Q: The target is the ribosomal protein S18 acetylase RimI-like enzyme from Promicromonosporaceae: MVRTLGRSDAAHDILEELPEWFGIDRFTYEYVEAAAKFPNYVAVAAPEASPGSAPPGSSGPGVGADGGAISTEDVLGVLLLDQRYPTSAEVHLLAVRRKHHRAGIGRTLLERVEDDLRAQGVRLLSVKTFGPSAPDPGFDQTRAFYSAVGFHPVEEFPDLWVDSPCLLMVKAL

The starting minibinder is: MPTLKELFNVVRDLAPEMGPDIGKYLNEKVPGAKNVDEFIELLSQAPDAKKAEELVRVFKKLVEILN

In silico complex, binder last:
Amino acid sequence: MVRTLGRSDAAHDILEELPEWFGIDRFTYEYVEAAAKFPNYVAVAAPEASPGSAPPGSSGPGVGADGGAISTEDVLGVLLLDQRYPTSAEVHLLAVRRKHHRAGIGRTLLERVEDDLRAQGVRLLSVKTFGPSAPDPGFDQTRAFYSAVGFHPVEEFPDLWVDSPCLLMVKAL
Amino acid sequence: MPTLKELFNVVRDLAPEMGPDIGKYLNEKVPGAKNVDEFIELLSQAPDAKKAEELVRVFKKLVEILN
Repeated sequence: MVRTLGRSDAAHDILEELPEWFGIDRFTYEYVEAAAKFPNYVAVAAPEASPGSAPPGSSGPGVGADGGAISTEDVLGVLLLDQRYPTSAEVHLLAVRRKHHRAGIGRTLLERVEDDLRAQGVRLLSVKTFGPSAPDPGFDQTRAFYSAVGFHPVEEFPDLWVDSPCLLMVKAL
Repeated sequence: MPTLKELFNVVRDLAPEMGPDIGKYLNEKVPGAKNVDEFIELLSQAPDAKKAEELVRVFKKLVEILN
């Protein structure tokens, strides 16, 4: 896991794979802009290694905070963290490439974020996701994922988002 | 565990997303809230009765699941 900034290219690339969750241009545009402002957590594919490949002195992409060394296609998932407030944080975006769903990448990204937040003394992590009053199988899975990793539903807001019900979920750290 | 002040701040910080009038109200009134009952009272009086009810439900739920 790598914490970095400015990976709007990776966020854009991943969101384009997931139109059933992020197909509205407004959501994609907002998330790309957010990637320039918020901390990015990226899950990176293990470097390709074969018995005759690069010497040990060429450290893999996952060792540095230098996001410039990580190719966009090697980013498997992204989490954008909103820490505009001193006492809480919000998962602004969590997206994982389709072919890597169910590989634990989303859980791994969250575990790293939670560890960092605990080290800072932040005790509450929230997320807003598509609410259950508008049925959608993909977002049913999303809500189940957040519940499985310890988020609790708090309130559904029918009018907070344009055209979409919004469910606030929270986790104590 | 989160403190009551941290829970107050989560609710206050949600309010601007719900609208500028309710965000301004909470920024002005909430810093003085000293306990659960005072905070609920302030939320109940927020401009826009529907949004006030939503914020009260949010706060009560946070207290229930985090304490």

A: All structures and binding effects here are computed, not measured.

Q: The binder's Lys61, in helix 4, rests against target Val154. Tell me what Lys61→Phe does to predicted affinity.

A: Lowers it. The binder adopts a different pose, with Phe61 against target Gln141. The bulky ring may not suit the original site. The starting design remains our template.

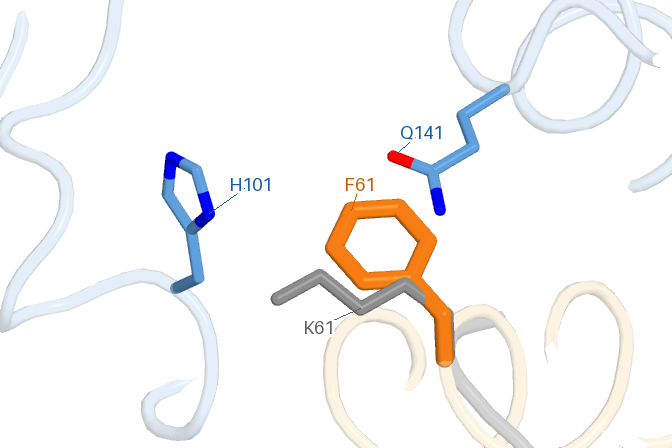
Lys61→Phe near target His101 and Gln141, with the old binder overlaid on the new pose (old side chain gray, new orange, target residues blue). Only one of the repeated predictions is pictured each time, with dashes for its possible hydrogen bonds; a bond that most other predictions lack is treated as absent in the text.

Q: Binder Glu6, in helix 1, touches target Thr87 and forms a salt bridge with Arg123. Does Glu6→Asp leave the target bound more firmly?

A: Yes, more firmly in the prediction, so this mutant becomes the template. Asp6 hydrogen-bonds to target Thr87, and binder Glu17 settles against target Lys128 and Leu160. The shorter side chain may let the helix sit better.

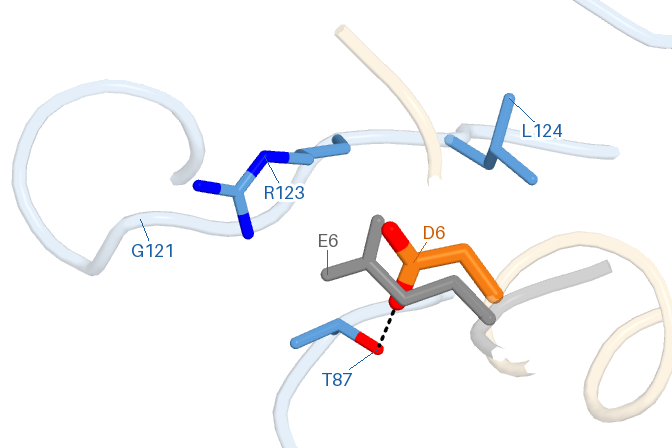
Glu6→Asp with target Thr87, Gly121, Arg123 and Leu124.

Q: Binder Leu7, in helix 1, only grazes target Leu124. Judge Leu7→Tyr: does binding drop?

A: Yes, predicted binding drops sharply. Tyr7 does press against target Leu124, but binder Pro2 loses its contact there. The larger ring probably crowds its neighbours.

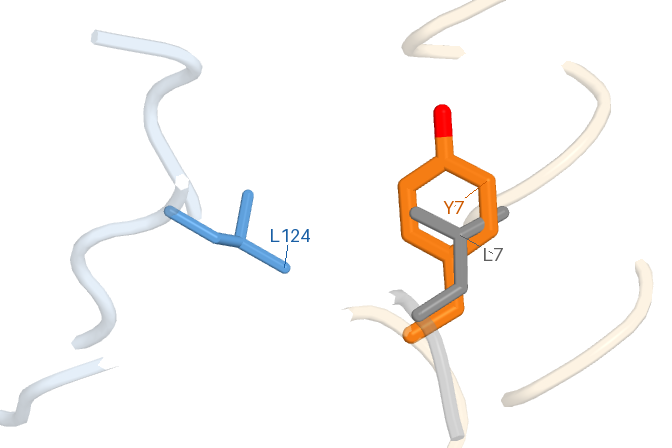
Leu7→Tyr beside target Leu124.

Q: Met1, in the binder's opening loop, makes a backbone hydrogen bond to target Arg123. After Met1→Ser, does it bind more or less avidly?

A: More avidly, the model suggests, and Ser1 joins Asp6 in the template. The same backbone bond persists, so the contacts don't explain the gain.

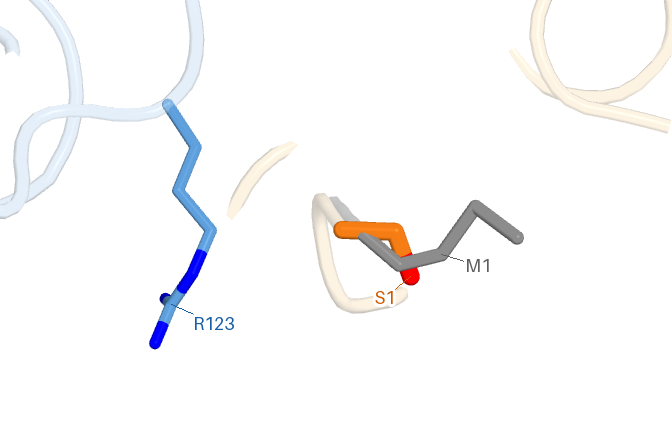
Met1→Ser beside target Arg123.

Q: In helix 1, binder Asp6 bonds with target Thr87 and Arg123, while binder Asp13 bonds with target Arg84 and touches Tyr85. After Asp6→Tyr + Asp13→Glu, does the binder attach better?

A: No, it is predicted to attach about as before, so the template stands. Tyr6 hydrogen-bonds to the target backbone at Thr87, Arg123 and Leu124, and Glu13 bonds to target Thr87 and Ser88. These gains may offset the lost salt bridges to the arginines, though the swaps can't be judged separately.

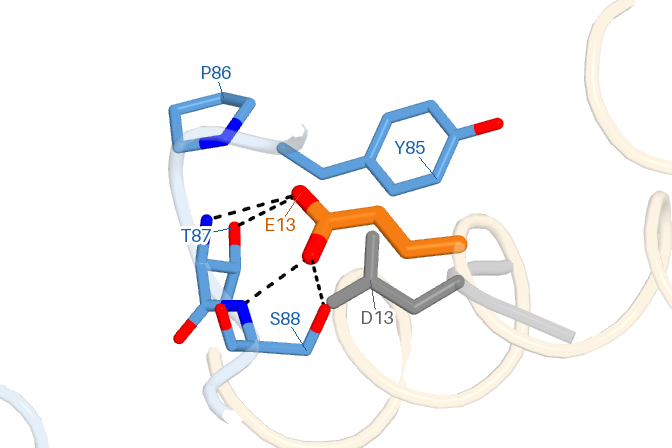
Asp13→Glu with target Tyr85, Pro86, Thr87 and Ser88, the old binder overlaid on the new pose.

Q: Binder Glu17, in helix 1, forms a salt bridge with target Lys128 and touches Leu160. What does Glu17→Gln do to affinity?

A: Leaves it about unchanged in the model, and Glu17 stays. Gln17 keeps the contact with target Leu160 but gives up the salt bridge, suggesting that the charge is dispensable.

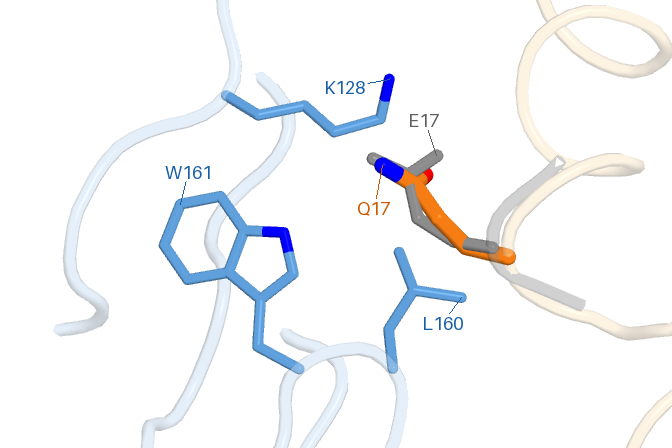
Glu17→Gln with target Lys128, Leu160 and Trp161.

Q: Binder Ile65, in helix 4, leans on target His152. I'm curious whether Ile65→Met holds the target more firmly than the template does.

A: No, about as firmly, by the prediction, so Ile65 is kept. Met65 reaches target Val154 as well as His152, but the cost of ordering a flexible side chain may cancel that gain.

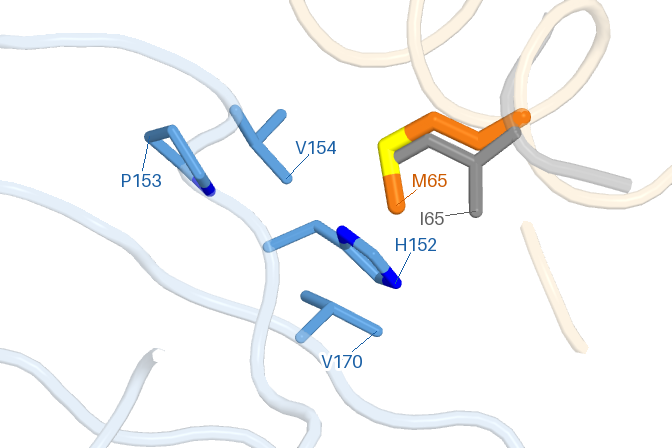
Ile65→Met with target His152, Pro153, Val154 and Val170.

Q: Binder Glu54, in helix 4, lies against target Phe157. Judge Glu54→Leu: does binding drop?

A: Yes, predicted binding falls steeply, and no reliable pose emerges from which to read contacts. Leucine might seem a natural partner for an aromatic ring, but this position may need a polar or charged tip.

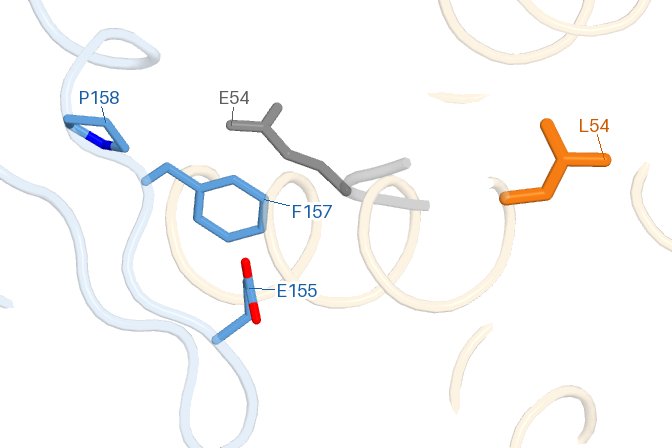
Glu54→Leu overlaid on the template's pose, near target Glu155, Phe157 and Pro158.

Q: Back to binder Lys61, against target Val154. After Lys61→Glu, is binding more or less avid?

A: Far less avid, by the computation, and the binder can't be placed with confidence. A negative charge may be repelled by nearby target Glu155 and Glu156. Since phenylalanine also loses here, lysine's slim stem and positive tip may both matter.

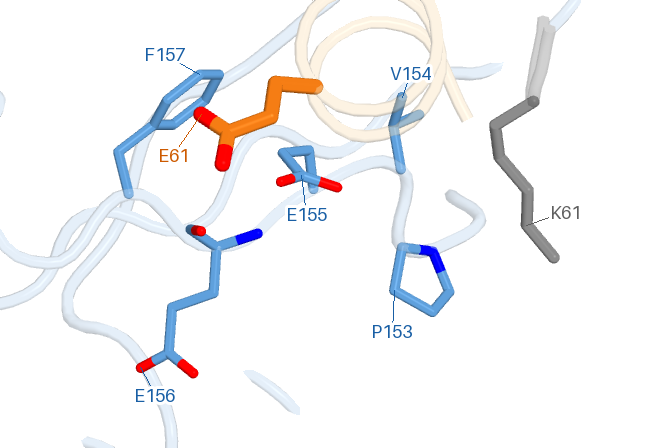
Lys61→Glu overlaid on the template's pose, near target Val154, Glu155 and Glu156.

Q: The binder's loop residue Pro2 touches target Leu124, and its Asn9, in helix 1, touches target Tyr85. Does Pro2→Gln + Asn9→Glu make it attach better?

A: No, it is predicted to attach far less well. Gln2 lies against target Pro86 instead, while Glu9 stays on Tyr85. Binder Asp6 loses its salt bridge to target Arg123, and binder Val10 and Arg12 leave target Leu124 and Tyr85, respectively. Lost nonpolar packing may contribute, but neither swap can be blamed alone.

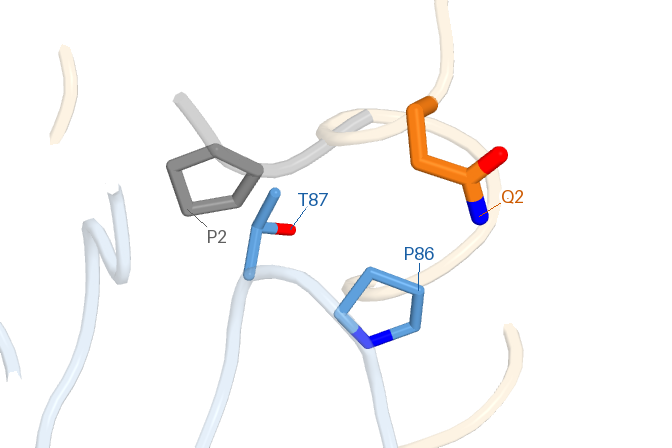
Pro2→Gln with target Pro86 and Thr87, the old binder overlaid on the new pose.

Q: Return to binder Glu17, which meets target Lys128 and Leu160. Tell me what Glu17→Val does to affinity.

A: Lowers it, in the model. Val17 keeps only target Leu160, while binder Met18 loses its packing on that residue. Glutamine drops the same salt bridge without evident cost, so the likelier problem is valine's short, branched, nonpolar side chain, which also suits helices less well.

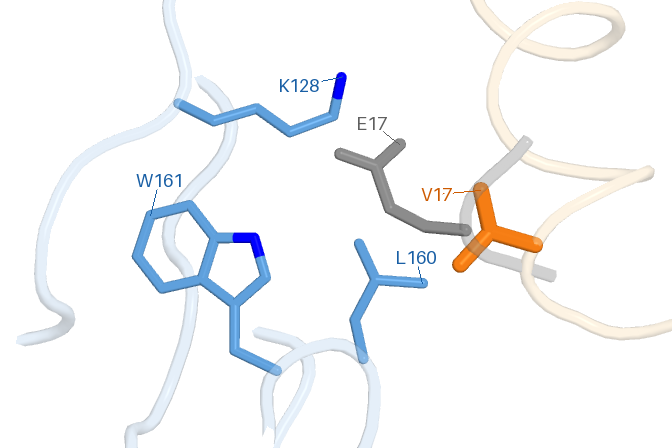
Glu17→Val with target Lys128, Leu160 and Trp161.

Q: Binder Arg12, in helix 1, rests on target Tyr85. Does Arg12→Ile leave the target bound more firmly?

A: No, far less firmly, as modelled. Ile12 hardly reaches target Tyr85, and binder Glu17 and Met18 lose packing further along. Arginine's long reach to the ring may steady the whole helix.

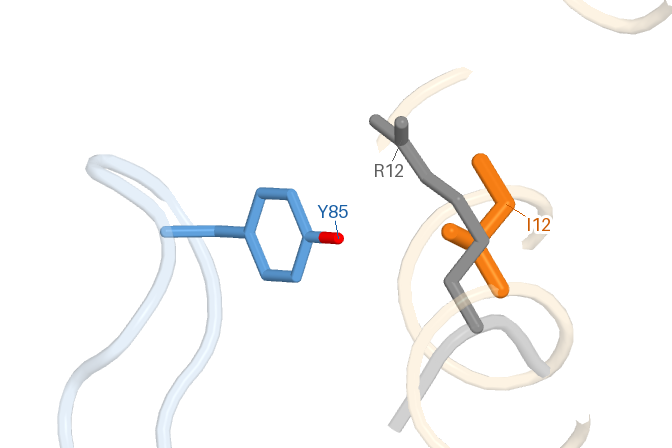
Arg12→Ile beside target Tyr85.

Q: In helix 4, binder Glu54 touches target Phe157, and binder Arg57 forms a salt bridge with target Glu155. Judge Glu54→Val + Arg57→Gln: does binding drop?

A: Yes, the predicted drop is large, with no trustworthy pose. That echoes the nonpolar Glu54→Leu mutant, but removing Arg57's charge could also be responsible.

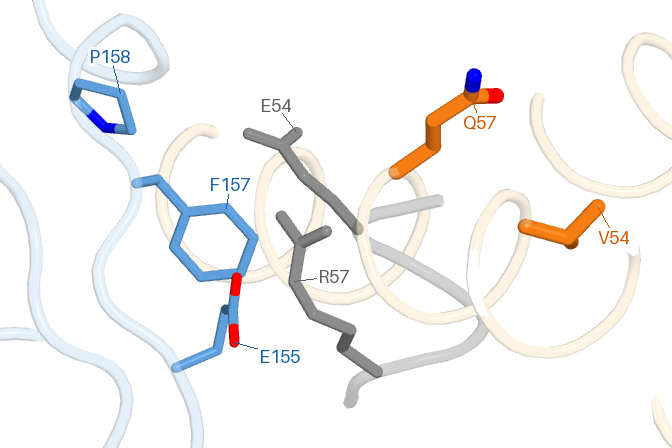
Glu54→Val + Arg57→Gln overlaid on the template's pose, near target Glu155, Phe157 and Pro158.

Q: Binder Pro2 touches target Leu124, and binder Leu66, in helix 4, just brushes target Ala172. After Pro2→Ile + Leu66→Phe, does it bind more or less avidly?

A: More avidly, the prediction suggests, and both swaps enter the template. Ile2 contacts target Arg123, Leu124 and Ala172, while Phe66 spreads across target Leu124, His152, Val170, Lys171 and Ala172. Together they seem to cover this largely nonpolar patch more fully, though each one's share is unknown.

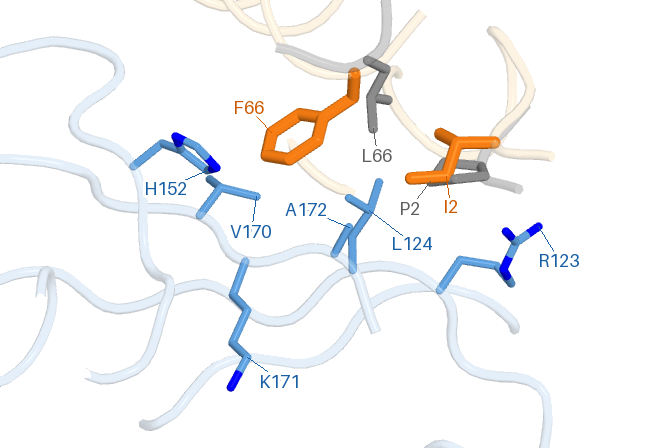
Pro2→Ile + Leu66→Phe with target Arg123, Leu124, His152, Val170, Lys171 and Ala172.

Q: Binder Ile2 now touches target Arg123, Leu124 and Ala172, and binder Asp6 bonds with target Thr87 and Arg123. After Ile2→Val + Asp6→Ser, does the binder attach better?

A: No, it is expected to attach less well. Val2 retains only target Leu124, and Ser6 touches target Thr87 without the hydrogen bond or the salt bridge to Arg123. Either loss could explain the decline.

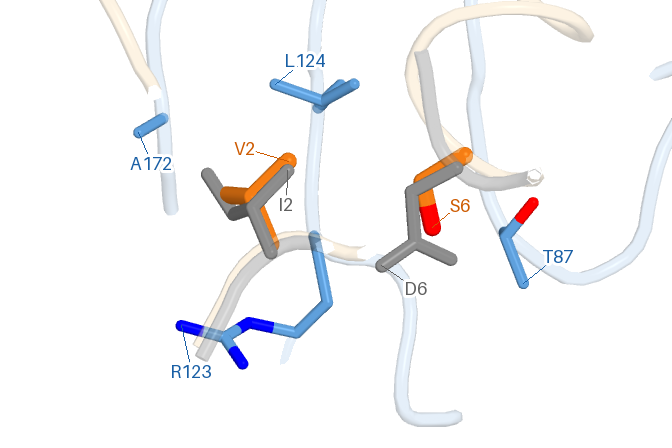
Ile2→Val + Asp6→Ser with target Thr87, Arg123, Leu124 and Ala172.

Q: Take binder Arg12 again, on target Tyr85. What does Arg12→Asp do to affinity?

A: Lowers it greatly, by the computation. Asp12 makes no lasting target contact, and binder Ile2 and Asp6 lose hold of target Leu124 and Thr87, respectively. As with isoleucine, a shorter side chain without the positive charge seems to unsettle contacts well beyond its own.

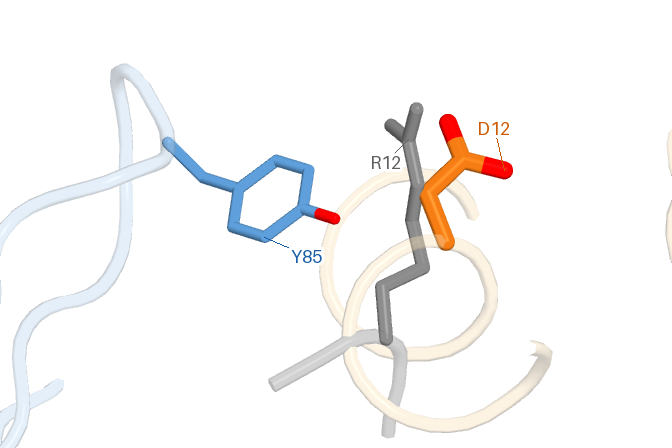
Arg12→Asp beside target Tyr85.

Q: Which design comes out best overall?

A: The one carrying Met1→Ser + Pro2→Ile + Glu6→Asp + Leu66→Phe. It is predicted to bind far better than the start, with a confidently modelled interface: SITLKDLFNVVRDLAPEMGPDIGKYLNEKVPGAKNVDEFIELLSQAPDAKKAEELVRVFKKLVEIFN

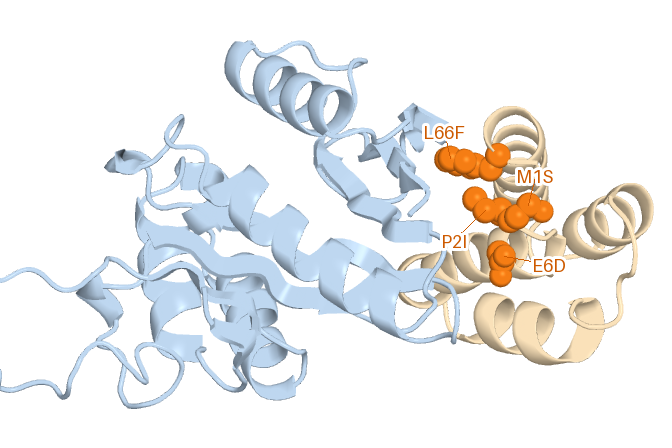
The final complex, with the target pale blue, the binder pale orange and the side chains that differ from the start as orange spheres.

Q: What does this target want from a binder?

A: The predictions favor substantial nonpolar side chains over the target's Leu124 and Ala172 patch, supplied jointly by binder Ile2 and Phe66, along with serine over methionine at position 1. In helix 1, they favor a short acid at position 6 for target Thr87 and Arg123, and arginine at 12 for target Tyr85. Position 17 does best with a long polar side chain, charged or not.

In helix 4, they favor keeping Glu54 by target Phe157 and Lys61 by target Val154. Binder Arg57 pairs with target Glu155, though its value isn't isolated, and position 65 accepts isoleucine or methionine. Binder Leu14, Met18, Val58 and Leu62 add nonpolar packing around target Phe157 and Val154, but no mutant tests them.

The predictions disfavor tyrosine at binder position 7, shorter replacements at 12, valine at 17, nonpolar residues at 54, and an aromatic or acidic residue at 61. An added contact does not by itself make a better design, especially when it displaces existing ones.